# Nanobody substitutions at the interface with an Arthrobacter ABC transporter

The target was an ABC transporter from Arthrobacter, possibly one domain of it: MELMGQVEHHDQLRAWARGDITAEAAVELLIRAFGGRFADRGNAWVVPDEPSAWVDWEKIPEWTGGLSGGERRFLLLAASLGGGEPADLSDVSMLDYALQDLLLDALRHAGGRRVF

The starting nanobody, numbered sequentially rather than by an antibody scheme, was: EVQLVESGGGQVETGGSLRLSCQASGSISDFNRAAWFRQRPGKEREFVATINRDGDITTYGSSVKGRFTISRDNAKSTVYLQMNSLKPEDTAVYYCYAKRLGSRSWGQGTQVTVSS

Predicted structure:
Amino acid sequence: MELMGQVEHHDQLRAWARGDITAEAAVELLIRAFGGRFADRGNAWVVPDEPSAWVDWEKIPEWTGGLSGGERRFLLLAASLGGGEPADLSDVSMLDYALQDLLLDALRHAGGRRVF
Amino acid sequence: EVQLVESGGGQVETGGSLRLSCQASGSISDFNRAAWFRQRPGKEREFVATINRDGDITTYGSSVKGRFTISRDNAKSTVYLQMNSLKPEDTAVYYCYAKRLGSRSWGQGTQVTVSS
């Protein structure tokens, strides 16, 4: 069963981000949205450092061309929060309500309310 | 935009030590994360070490853990990497990185060469 490996992987990403409050929030966006697909080891921006991993936020804009509009908008906002990549904040209005709620939690965390 | 300039690179024998410095052109006290990355010959850029704003949480790449120490001096706007027990596989261009919400900067890199 792969479930324990996924939990360990997610915890390794969290440990990598620890101490950097905006990266902490953005890693939670990757883990919690879309079933965790964008936190998976197969993504170009999830860089192996076995047994751990880290996120290269600068790769996200480069690798979103095949995604749905909603997926792409969400990921670009996550890259901005986590790594300072350019993003269009008006894209928030184009997300479904569940993704908007998650992003609001991420912003509260980044602002010092350690929601996660 | 804050500019970052690395120094302290050079050639050293296996088992030797080097200390890299990264001088910022302005204050880095509000940067959430400072870090060192490296690019080894023929490889993608990889994470080496990070340090949070307060300097009390550090994270290291698996290949350097126990040998390298990152630190920062916010009053001097400087980030350091103490590299001990150097190995030929540590040969790389080392890049300084600093990030805050909505902004991030890279240095131009400093070459470290470890000879047998």

All structures and binding outcomes described here were computed, and none was measured.

## CDR3 and CDR2 beside the target's glycines

The first variant carried K99R+G102R in CDR3, and computed binding fell sharply from that of the starting design, the initial reference. The binder's Lys99 had formed a salt bridge with target Asp20, hydrogen-bonded to Thr22 and the Gly82 backbone, and rested against Gly82 and Gly83. Binder Gly102 had only grazed target Ser80 and Gly84. The variant could not be placed reliably on the target. Arginine is bulkier than either original residue and may have crowded the site, but neither substitution could be blamed separately.

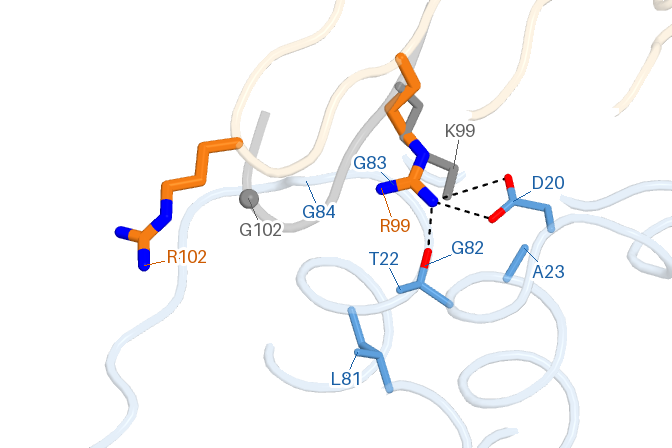
K99R+G102R is shown near target Asp20, Thr22 and Gly82 to Gly84, with old side chains in gray, new ones in orange and target residues in blue. Throughout, dashed lines are the polar contacts of just the one model drawn; the discussion ignores those that don't recur across predictions.

With I57A+G102A, computed binding also went down steeply. Ile57 in CDR2 had lain against the target loop at Arg18 and Gly19, whereas alanine just brushed Gly19. Binder Ala102 made only glancing contact with target Gly84. Elsewhere, the binder's Lys99, Arg104 and Trp106 each lost some packing, although Arg104 gained some against target Glu58. Reduced coverage of the loop was a plausible cause, though the alanine at 102 may have contributed.

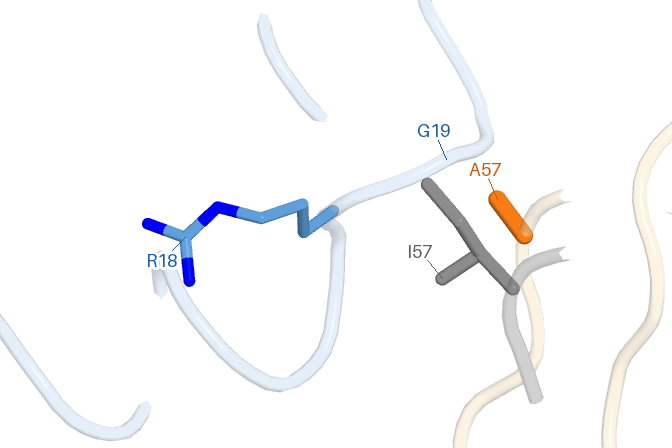
I57A is shown beside target Arg18 and Gly19.

Y97L, at the base of CDR3, brought a large drop in computed binding. The binder's Tyr97 had made only faint contact with target Gly83, yet the leucine variant had no dependable bound arrangement. So light a contact did not explain the loss.

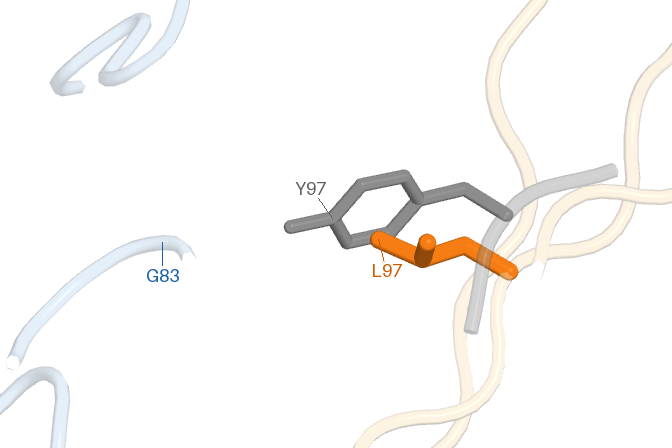
Y97L is shown with target Gly83.

## Around target Trp16 and Thr22

Computed binding went up with T59I in CDR2, and this variant became the reference. Both the old threonine and the new isoleucine sat against Trp16, in a target helix. Both side chains branch at the beta carbon, but isoleucine is larger and has no hydroxyl. The gain probably came from offering the tryptophan's indole ring a fuller nonpolar surface.

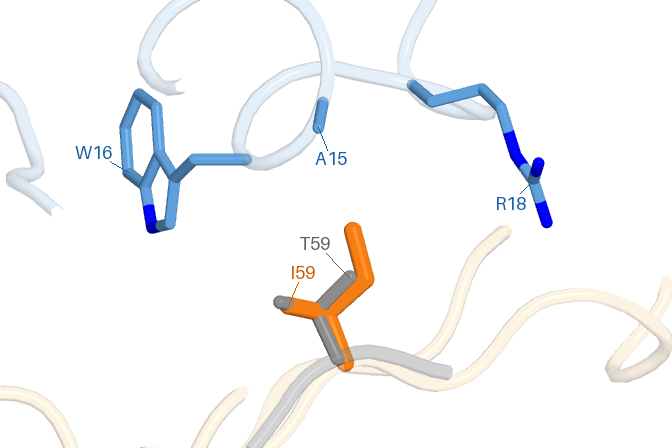
T59I is shown with target Ala15, Trp16 and Arg18.

On this new reference, N32D in CDR1 lowered computed binding greatly. The binder's Asn32 had hydrogen-bonded to target Thr22, while aspartate kept no consistent contact. Binder Arg33 also lost its packing against target Trp16, as did binder Lys99 against Gly82. Aspartate has nearly the shape of asparagine, but its side chain cannot donate a hydrogen bond, and its negative charge may have been unwelcome near target Asp20.

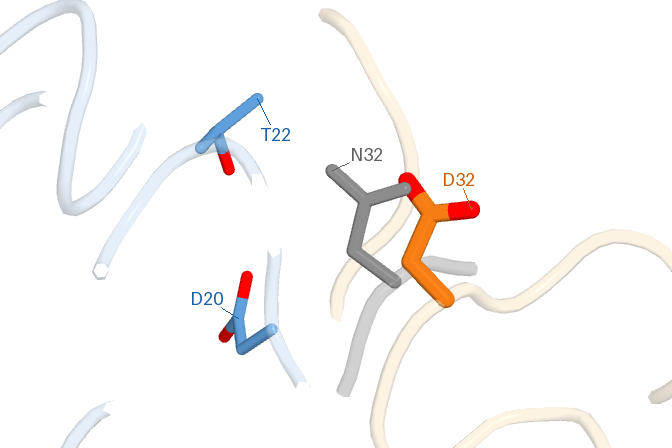
N32D is shown near target Asp20 and Thr22.

L101N in CDR3 sent computed binding down as well, though less severely. The binder's Leu101 had nestled against target Thr22 and Leu81. Asparagine held neither contact, and binder Lys99 again slipped away from target Gly82. The target's leucine and the methyl group of its threonine form a small nonpolar patch, for which a polar amide was presumably a poor partner.

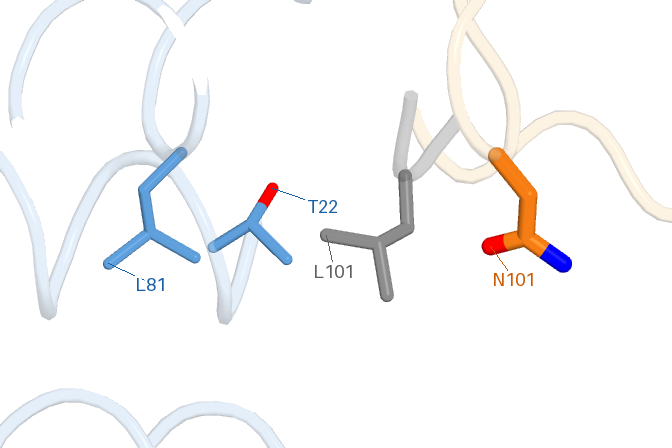
L101N is shown with target Thr22 and Leu81.

## The Arg18 loop and the CDR3 contact patches

The CDR2 pair N52Y+I57L caused computed binding to plunge. In the reference, binder Asn52 had rested on target Gly19 and binder Ile57 on Arg18, but the variant yielded no trustworthy complex. Glycine lets a partner come close to the backbone, so a large tyrosine ring may have lacked room. Leucine also branches differently from isoleucine, and either change could have disturbed the fit.

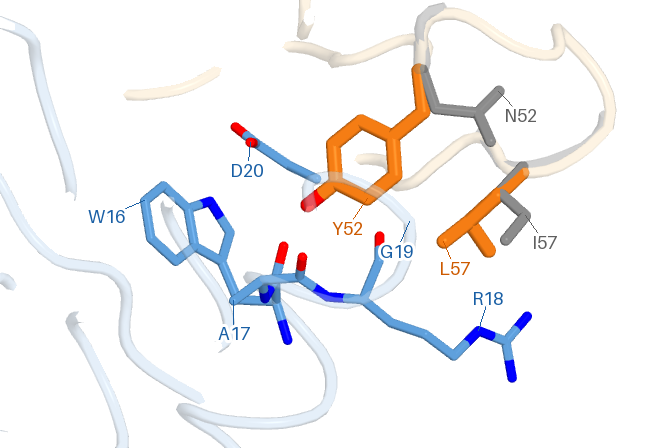
N52Y+I57L is laid onto the earlier design's pose beside target Trp16 to Asp20.

After R104L in CDR3, computed binding was far lower. The binder's Arg104 had formed salt bridges with target Glu58 and Glu85 and lain against Gly84. With leucine, the nanobody's position on the target became uncertain. A shorter, uncharged side chain cannot pair with carboxylates, which suggested that this acidic patch depended on a long, positively charged partner.

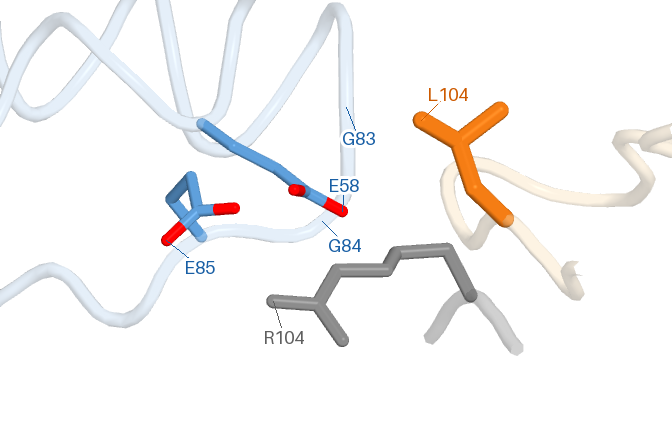
R104L is shown with target Glu58, Gly83, Gly84 and Glu85.

L101I left computed binding essentially unchanged, and the reference kept its leucine. Isoleucine met target Thr22 and Leu81 just as leucine had. Taken with the asparagine result, this implied that the patch favored a nonpolar side chain of about this size, with the exact branching mattering little.

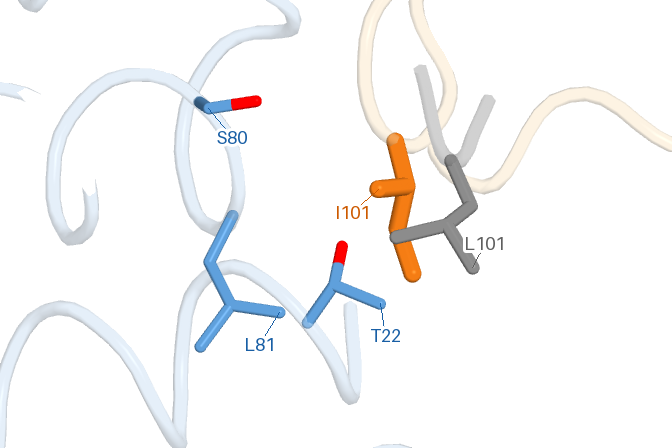
L101I is shown with target Thr22, Ser80 and Leu81.

Computed binding dropped heavily with I57S. The binder's Ile57 had leaned on target Arg18, and the serine variant found no well-defined placement. Arginine has a hydrocarbon stem that a nonpolar neighbor can cover, a job for which serine is probably too small and polar. This substitution, made alone, showed that position 57 mattered in its own right.

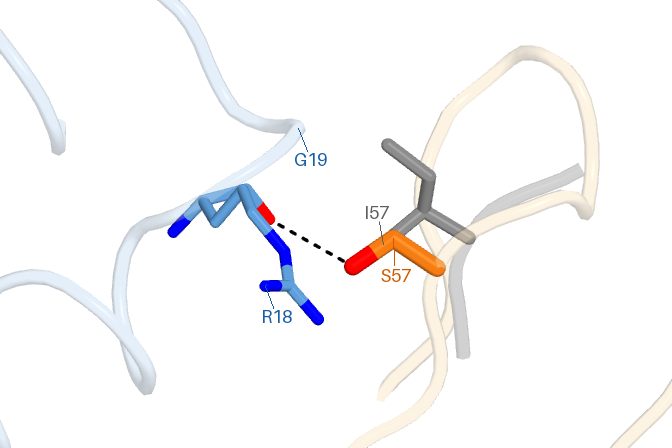
I57S is shown beside target Arg18 and Gly19.

## Binder positions 59 and 97

Combining I59S+Y97H drove computed binding far down. Binder Ser59 only skimmed target Trp16, where isoleucine had made solid contact. Binder His97 lightly touched target Glu58, in place of tyrosine's equally light touch on Gly83. The binder also lost hydrogen bonds from Asn32 to target Thr22 and from Arg33 to the Trp16 backbone, along with the packing of Lys99 against Gly82. Uncovering the tryptophan was a likely cost, but it could not be separated from the histidine's effect.

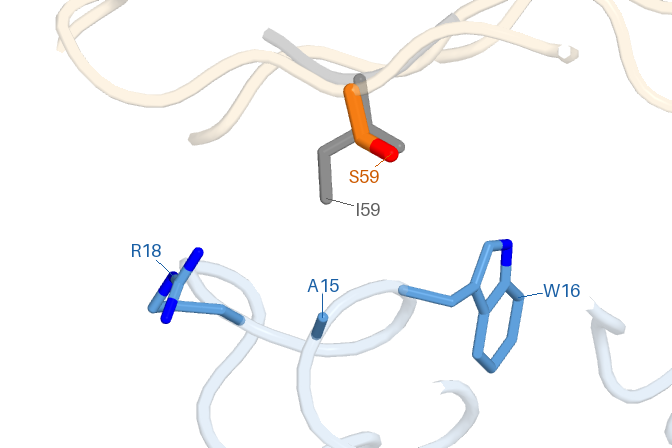
I59S is shown with target Ala15, Trp16 and Arg18.

Y97R alone produced a steep fall in computed binding. The binder's arginine formed a salt bridge with target Glu58, replacing tyrosine's slight contact with Gly83. However, binder Asn32 lost its hydrogen bond to target Thr22, and binder Lys99 no longer lay against Gly82 or Gly83. In this setting, the new ion pair seemed to come at the expense of the surrounding fit, so an attractive contact could not be judged in isolation.

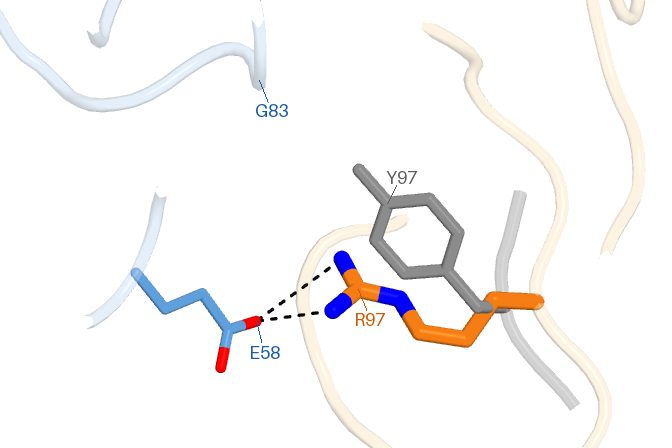
Y97R is shown with target Glu58 and Gly83.

For I59D, computed binding again went down by a wide margin. The binder's Ile59 had covered target Trp16, and no convincing complex emerged with aspartate. Holding a carboxylate against an aromatic ring would strip it of water with little in return, a likely reason that the position did better with a nonpolar residue.

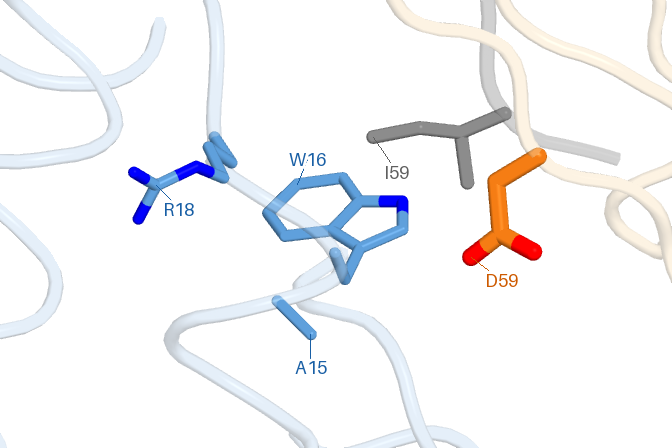
I59D is shown with target Ala15, Trp16 and Arg18.

## CDR1 and the loop around target Asp20

A34L in CDR1 raised computed binding and joined T59I in the reference. Neither alanine nor leucine at this binder position made lasting contact with the target, so the contacts did not explain the gain. The larger side chain may have filled space within the nanobody and steadied nearby residues.

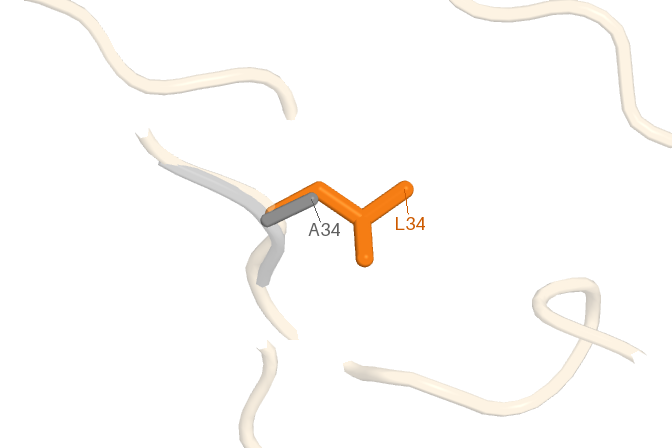
A34L is shown with no target residue close enough to be drawn.

Next came R33S+Y97R, with which computed binding went up again, and both substitutions entered the reference. The binder's Arg33 had formed a salt bridge with target Asp20, hydrogen-bonded to the Trp16 backbone and pressed against both residues. Ser33 gave up Trp16, but stayed against Asp20 and hydrogen-bonded to it. Binder Arg97 now lightly approached Asp20, whereas tyrosine had grazed Gly83. Elsewhere, binder Ile57 regained target Gly19, binder Ser62 added a hydrogen bond to the Asp49 backbone, and binder Arg104 settled against Glu58.

The same Y97R had been strongly unfavorable when the binder still carried Arg33 and Ala34. Shortening residue 33 may have made room for Arg97 near target Asp20 and relieved a crowding of positive charge. However, R33S was never tested alone and Leu34 was also present, so the gain could be assigned only to the pair on this background.

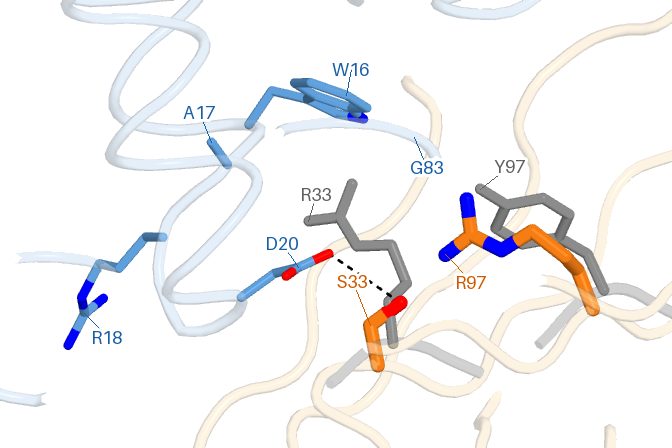
R33S+Y97R is shown with target Trp16, Ala17, Arg18, Asp20 and Gly83.

N52L+I59V in CDR2 pushed computed binding far below that of the updated reference. Binder Leu52 kept asparagine's contact with target Gly19 and also reached Asp20, while binder Val59 still lay against Trp16. Yet binder Ile57 lost both Arg18 and Gly19, and binder Ser33 lost its packing against Asp20. Leucine may have nudged the target loop away from these partners, or the smaller valine may have altered how CDR2 sat. The pair did not distinguish between these explanations.

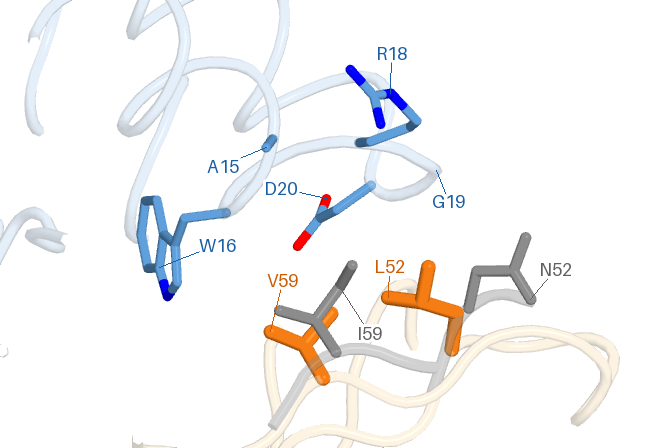
N52L+I59V is shown with target Ala15, Trp16, Arg18, Gly19 and Asp20.

## The interface as a whole

The best design overall carried R33S+A34L+T59I+Y97R. Its computed binding was far above that of the starting nanobody, and its interface was predicted with confidence.

Its sequence was: EVQLVESGGGQVETGGSLRLSCQASGSISDFNSLAWFRQRPGKEREFVATINRDGDITIYGSSVKGRFTISRDNAKSTVYLQMNSLKPEDTAVYYCRAKRLGSRSWGQGTQVTVSS

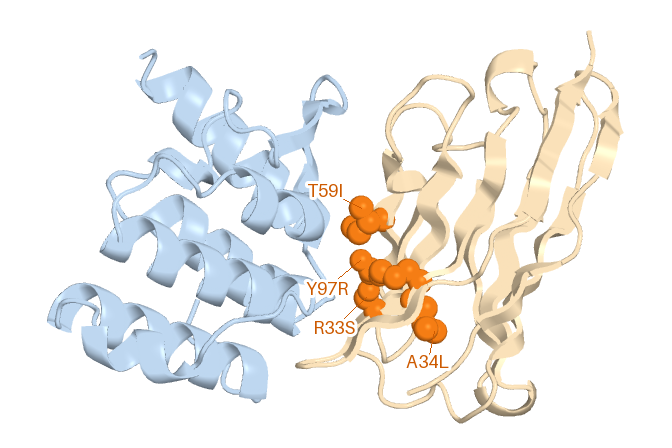
The whole final complex is shown with the target in pale blue, the binder in pale orange and the side chains that differ from the start as orange spheres.

The predictions favored nonpolar cover for the target's Trp16, Arg18 and Leu81, supplied by the binder's Ile59, Ile57 and a leucine or isoleucine at 101, respectively. They favored positive charge facing acidic groups, with binder Lys99 at target Asp20 and binder Arg104 at Glu58 and Glu85. Beside target Thr22 they favored the neutral amide of binder Asn32. Ser33 with Arg97 was favored as a combination, in the presence of Leu34.

The binder's framework also carried part of the modelled interface, although it was never varied. Its Phe37 and Phe47 lay against target Trp54, with Phe47 also meeting Trp16. Binder Glu44 paired with target Lys59, and binder Arg45 with Asp56 and Glu58. Binder Ser62 hydrogen-bonded to target Asp49, and binder Trp106 to Glu58.

In the binder, the predictions argued against aspartate at 32 or 59, small or polar replacements at 57 and 101, removal of the charge at 104, and replacement of Tyr97 on its own. Bulkier residues at 52, 99 and 102 appeared only in unfavorable pairs, so the case against each was less certain.